The starting design was a 63-residue minibinder with three helices, and it had no reliably predicted position on its target, a phosphotyrosine protein phosphatase I domain-containing protein from Paenibacillaceae. All structures described here were predicted by computation, and all outcomes were calculated at their interfaces rather than measured.

Target sequence: MSKERALQVYFLCGQNRCRSQMAEAFAKHYGDPGIIVDSAGLDPSPLHFLTVEAMKEIGIDVSVQTSKRIDMKVFLSATVIVKLCEDIQEKCPIVPFGIRNEQWNIQDPLAQEVPSIQDVRKARDEIKHKVIHLLQQYQAYNSPT

Starting binder sequence: MTEKEYLRLLRRGMTDEEEEYYKYKYAYETMIEAGYSVDGEYVEEIKRYLEEAERKLEEARRQ

Predicted structure:
């Protein structure tokens, strides 16, 4: 029999500065205390200030989170790998047998030359619902109150 | 190592050292068979973890 392991979720996007950071924060906030959550990017850029502002509006402080490249030890230890954007599909490492692979394809809220907080809020709210749904699928949702 | 071989080991049960070693070995061989460059960033990273896991497994088997 295989060992029972904690749910380990790895959120991936291109730059790890907005979408995957918000997903990481929501999973940490709403998930059971024992789950393992991380995020990474193919070509990381610093955490975007609109990410911090949009999450602050709903009481979640992400200012301590960092942007980083994919770590293959974390990748291969994951229960599920979640790809938040479509454009990383070709460049992301192959997901081996035994690891679930999900593709969410959230629109890049920072795609415009001058990004708007409204676009980030839209992505934030969409990602929140998808993260909660994911946690429920793994029976790892820690409902507040 | 093939998927069938890996599944057989999982059903039999593995020590922690065996599980780490075979996980990295399977991932490494899968990427090489898929055409990844042997000097590519991801393959080199996995190879470093595989070599370390191999040393740990050898040490565990000698005790």

Each step mutated the binder and was compared with the parent sequence, meaning the best design up to that point.

## Step 1: K23L/Y42W/E45Y/I46F

The combination K23L/Y42W/E45Y/I46F gave a predicted loss. It replaced a lysine in helix 2 with leucine and placed large aromatic side chains at three positions in helix 3. Neither design could be placed on the target with confidence, so no contact or single mutation could be blamed. The parent sequence was kept.

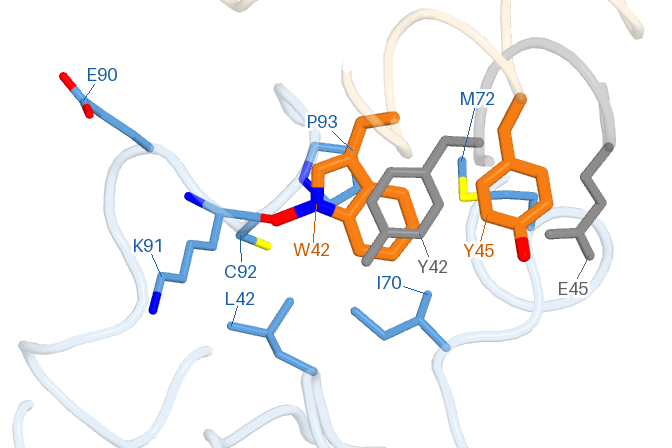
Y42W and E45Y near target L42, I70, M72, E90, K91, C92 and P93, with old side chains in gray, new ones in orange and target residues in blue. Dashes in these pictures mark polar contacts in a single prediction; a bond that most other predictions lack is treated as absent in the text.

## Step 2: E45R

E45R made a poorer predicted binder and was discarded. It reversed a charge in helix 3, but the binding geometry remained uncertain and offered no structural explanation.

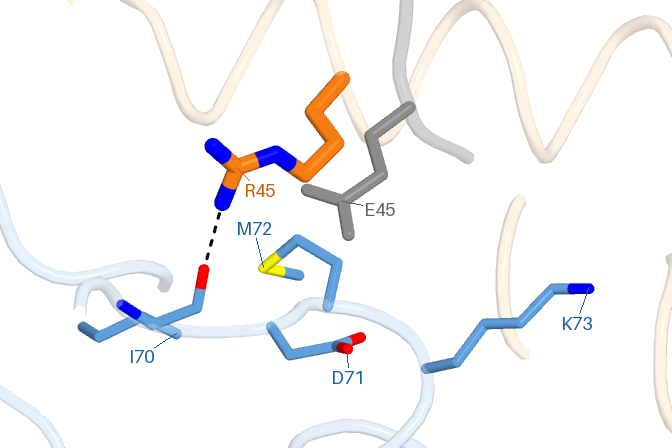
E45R with target I70, D71, M72 and K73.

## Step 3: E45I

A predicted loss also followed E45I, again without a dependable placement. Since both a basic and a hydrophobic replacement fared worse, the glutamate itself seemed to offer something useful, and it stayed.

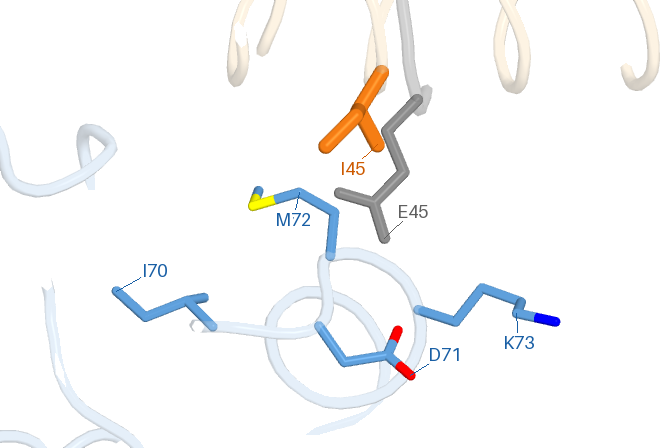
E45I beside target I70, D71, M72 and K73.

## Step 4: L7R

L7R, in helix 1, produced a predicted gain and became the parent sequence. The binder now adopted a well-defined position, with R7 against F97 in a target loop. Arginine can lay its aliphatic stem and flat guanidinium group against an aromatic ring while remaining hydrated, which may have suited this site better than leucine did.

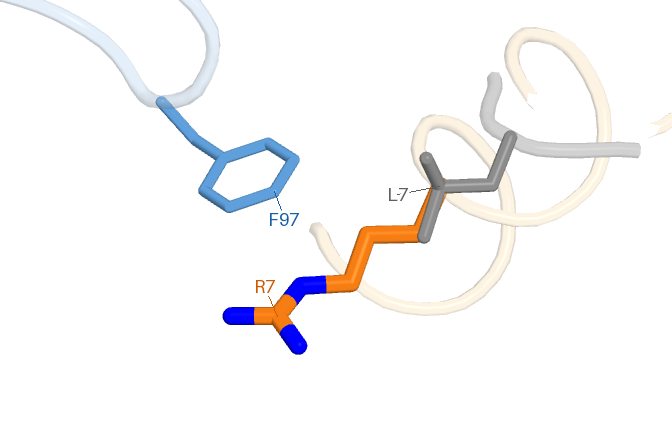
L7R and target F97.

## Step 5: E45K

With E45K, the design became a much poorer predicted binder and was dropped. In the parent sequence, E45 rested against target M72 and hydrogen-bonded to its backbone, despite lying near the negative charge of target D71. Lysine might have been expected to complement that aspartate, yet the complex lost its defined arrangement. The likely requirement was a hydrogen-bond acceptor for the backbone amide, a role that lysine, arginine and isoleucine side chains cannot fill.

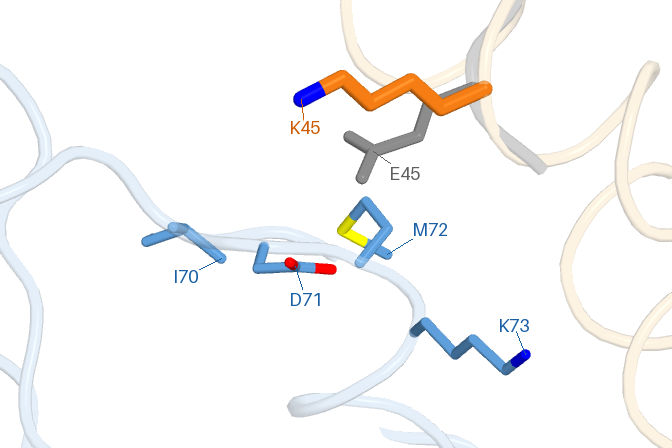
E45K with target I70, D71, M72 and K73.

## Step 6: Y42F

Y42F yielded a better predicted binder and was carried forward. The helix 3 tyrosine had lain against target I70, M72 and P93, and phenylalanine kept these contacts while also reaching the target's L42. Removing the hydroxyl probably let the ring settle into this nonpolar patch without the cost of burying a polar group.

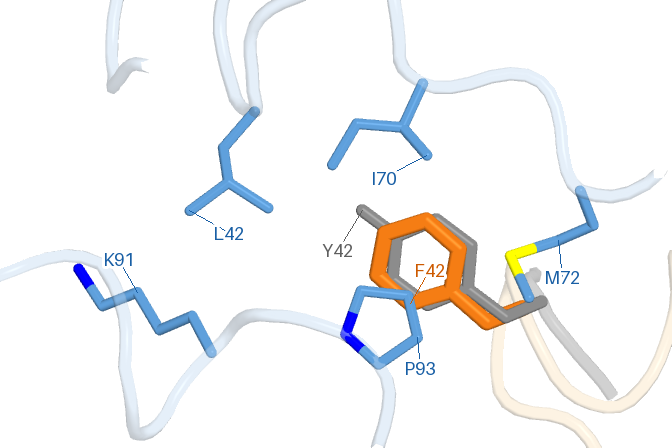
Binder mutation Y42F among target L42, I70, M72, K91 and P93.

## Step 7: I46T

I46T brought a predicted gain and joined the parent sequence. Isoleucine at this helix 3 position had pressed against target M72, whereas the smaller threonine only grazed target M72 and L76. Elsewhere, binder Y49 gained a hydrogen bond to target D71, and binder M31 eased away from target P93. The benefit may therefore have been indirect, with reduced bulk allowing the helix to sit more favorably.

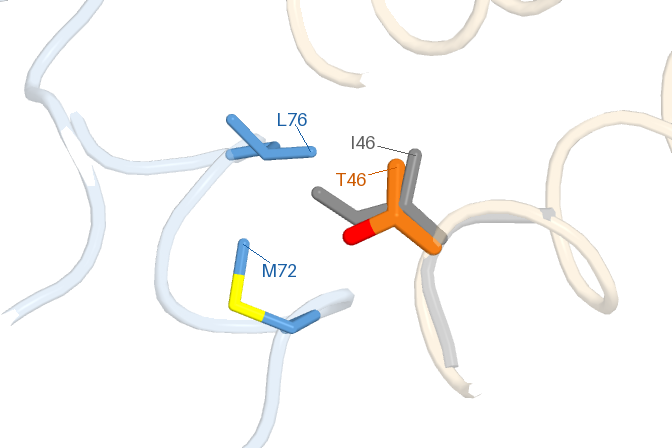
I46T beside target M72 and L76.

## Step 8: L10Q/K23S/A34N/Y49D

L10Q/K23S/A34N/Y49D caused a large predicted loss and was rejected. The binder shifted on the target. In helix 1, Q10 lacked the leucine's contact with target F97, E3 and R7 also left that ring, and R7 approached the like-charged target R5. In helix 2, position 23 moved from target L76 to K73, and Y24 left target L76 to hydrogen-bond with target D71. Binder N34 met target P96, whereas the alanine had only brushed target I94.

In helix 3, Y49D gave up a hydrogen bond to target D71 and packing against target M72 and K73, leaving a negative charge near D71 instead. Repulsion and lost nonpolar contact were both plausible causes, but the mutations' effects could not be separated.

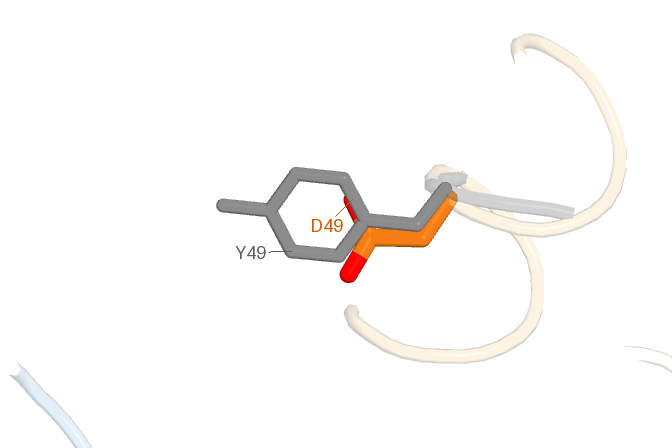
Y49D, with the old binder superimposed on the new pose and no target residue near enough to draw.

## Step 9: Y24W

Y24W, in helix 2, made a far poorer predicted binder, so tyrosine was retained. Tryptophan extended the contact from target L76 to target M72 and K73, but binder Y49 lost both its hydrogen bond to target D71 and its packing on M72. The larger ring apparently competed for a surface that Y49 already used well.

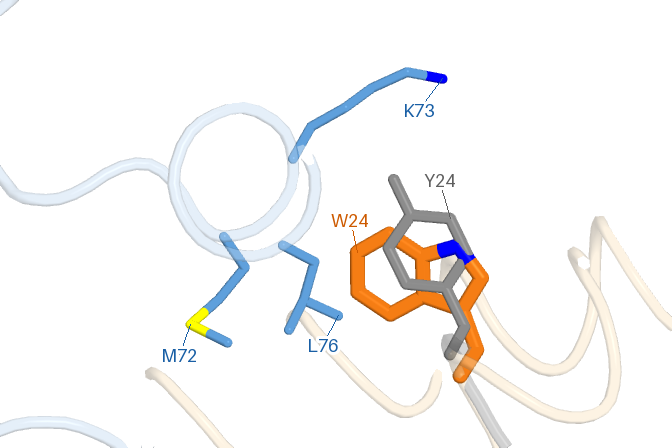
Y24W with target M72, K73 and L76.

## Step 10: E33R

E33R left predicted binding essentially unchanged and was not adopted. Neither side chain at this helix 2 position engaged the target consistently, which probably explained the tolerance of a charge reversal. Binder Y36 gained a hydrogen bond to the backbone of target I94, without evident benefit.

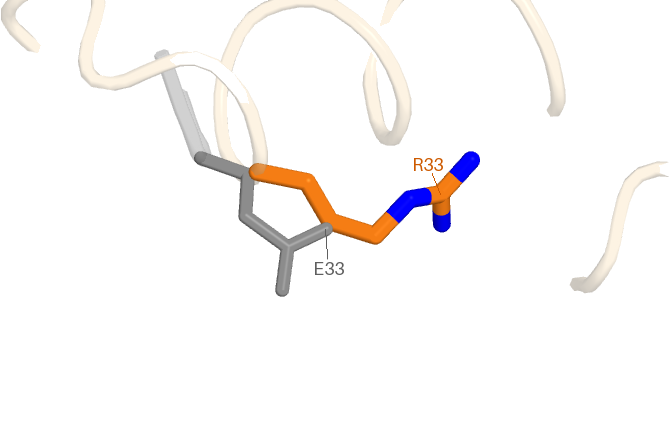
E33R, with no target residue close enough to show.

## Step 11: E54K

The predicted effect of E54K was negligible, and the parent sequence stood. This charge reversal lay in helix 3, at a position where neither glutamate nor lysine made lasting contact with the target.

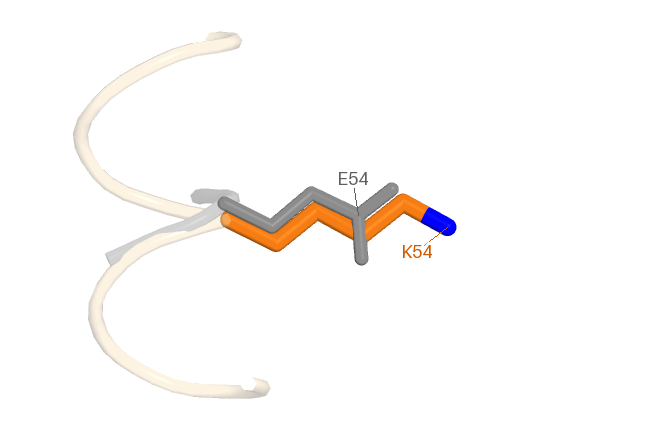
E54K, with no target residue within drawing range.

## Step 12: Y26D

A large predicted loss came with Y26D, which was discarded. The helix 2 tyrosine had covered target P96 and F97, while aspartate held on to neither, and binder L10 also lost contact with F97. Aromatic rings pair well with proline and phenylalanine, so a short, charged side chain was probably a poor match for this loop. The bond from binder Y36 to the target I94 backbone reappeared but did not compensate.

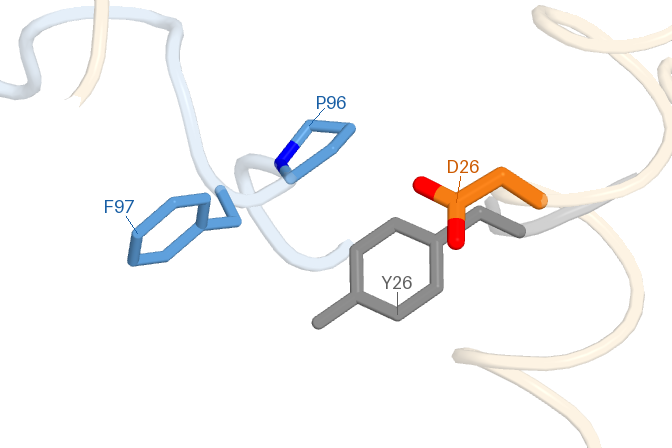
Y26D beside target P96 and F97.

## Step 13: A27F

A27F gave a poorer predicted binder and was not kept. Alanine in helix 2 had touched target L76, and phenylalanine additionally reached target M72, I94 and P96. However, binder Y26 lost its packing against P96, and binder T30 its packing against I94. As with Y24W, added bulk seemed to gain contacts at the expense of neighboring residues.

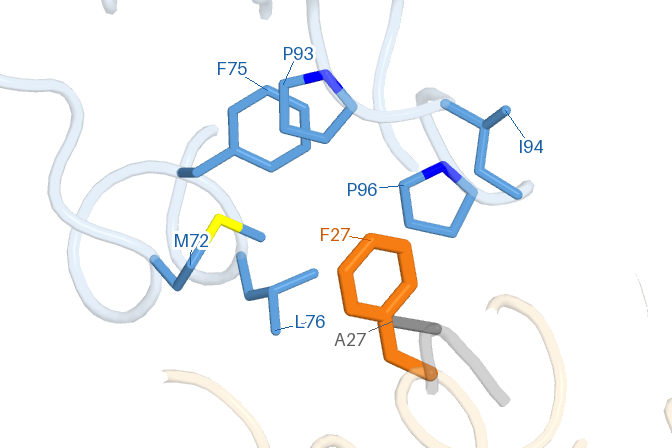
A27F among target M72, F75, L76, P93, I94 and P96.

## Step 14: M31Y

M31Y resulted in a predicted gain and entered the parent sequence. The helix 2 methionine had only skimmed target M72, P93 and I94, whereas tyrosine packed against them and hydrogen-bonded to the I94 backbone. Binder Y36 switched its hydrogen bond from the backbone of target C92 to that of I94, and binder T30 lost contact with I94. Here the ring appeared to fill underused space while bringing a hydroxyl to the loop's available backbone.

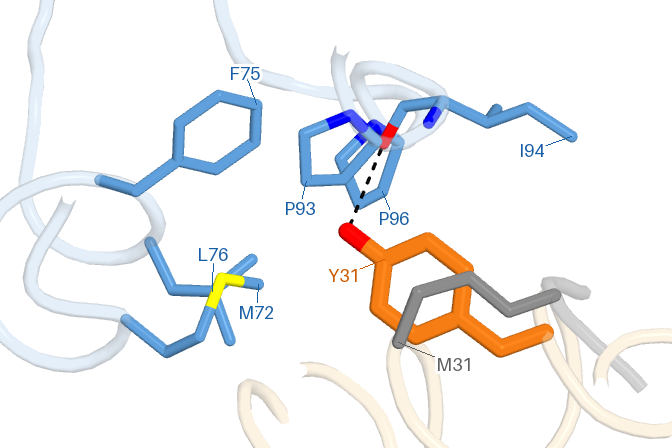
M31Y among target M72, F75, L76, P93, I94 and P96.

## Step 15: E3R/K23R/D39E/E44A

Together, E3R/K23R/D39E/E44A made a better predicted binder, and all four mutations were carried forward. In helix 1, R3 lay against target F97 as the glutamate had, although binder L10 lost its contact there. In helix 2, R23 stayed on target L76, exchanged the lysine's hydrogen bond to target S77 for packing, and came near the positive charge of target R5. Binder positions 39, in a loop, and 44, in helix 3, had no persistent target contact before or after. These contacts did not clearly explain the gain, and no single mutation could be credited.

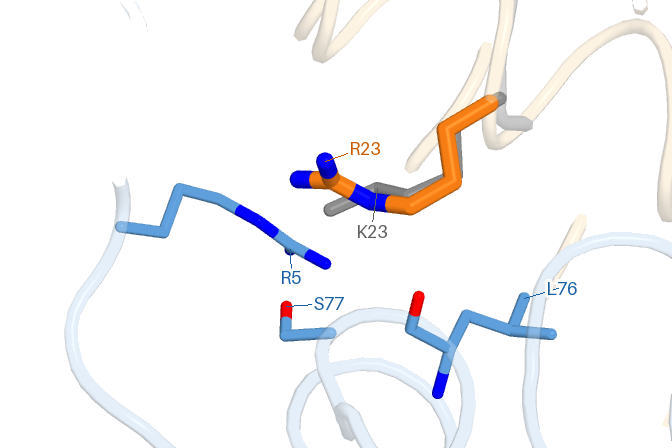
K23R with target R5, L76 and S77.

## Step 16: L50M

L50M made no appreciable difference to predicted binding, so leucine remained. Although adjacent to binder Y49 in helix 3, this position formed no stable target contact with either hydrophobic side chain.

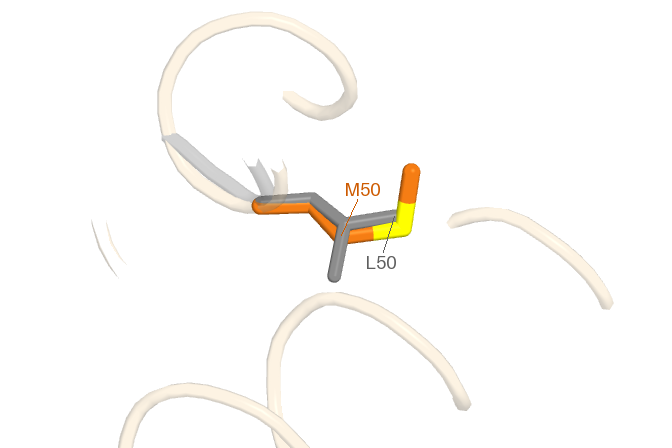
L50M, with no target residue near enough to appear.

## Step 17: K56R

Predicted binding stayed about level with K56R, and the parent sequence was retained. The mutation preserved a positive charge in helix 3, where neither residue had a steady partner on the target. Binder Y6 lost its contact with target F97 at no apparent cost.

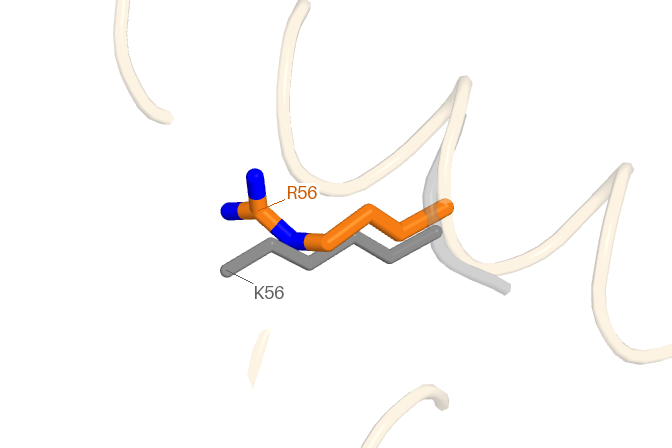
K56R, with no target residue close enough to include.

## The final design and the target's preferences

The best design overall came from step 15 and was a far better predicted binder than the start, with a confidently modelled interface. It carried E3R/L7R/K23R/M31Y/D39E/Y42F/E44A/I46T.

Final binder sequence: MTRKEYRRLLRRGMTDEEEEYYRYKYAYETYIEAGYSVEGEFVAETKRYLEEAERKLEEARRQ

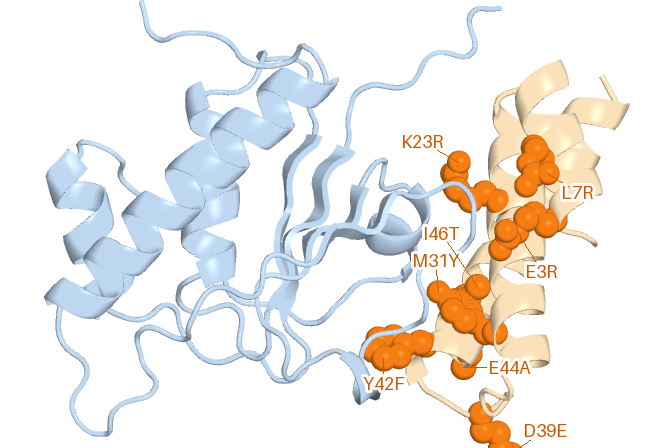
The final complex, with the target in pale blue, the binder in pale orange and side chains that differ from the start as orange spheres.

The predictions favored aromatic side chains over the target's nonpolar surface around M72, L76 and the loop from P93 to F97. On the binder, this meant phenylalanine at 42 against target L42, I70, M72 and P93, tyrosine at 26 against target P96 and F97, and tyrosine at 31, which joined binder Y36 in bonding to the target I94 backbone. Arginine was preferred to leucine at binder position 7, beside target F97. The favored polar features were a glutamate at binder position 45 for the target M72 backbone and, on less direct evidence, a tyrosine at 49 for target D71. Binder E19 also formed a salt bridge with target R5, although its contribution was never tested.

Between these anchors, the predictions favored small side chains, with binder A27 and T46 against target L76. They argued against crowding positions 24 and 27 with larger rings, placing aspartate at 26, or making position 45 basic merely because a target aspartate lay nearby. Single mutations away from the interface, at binder positions 33, 50, 54 and 56, offered little. Added bulk was favored where it filled loose packing, as at position 31, and disfavored where it disturbed anchors such as binder Y26 and Y49.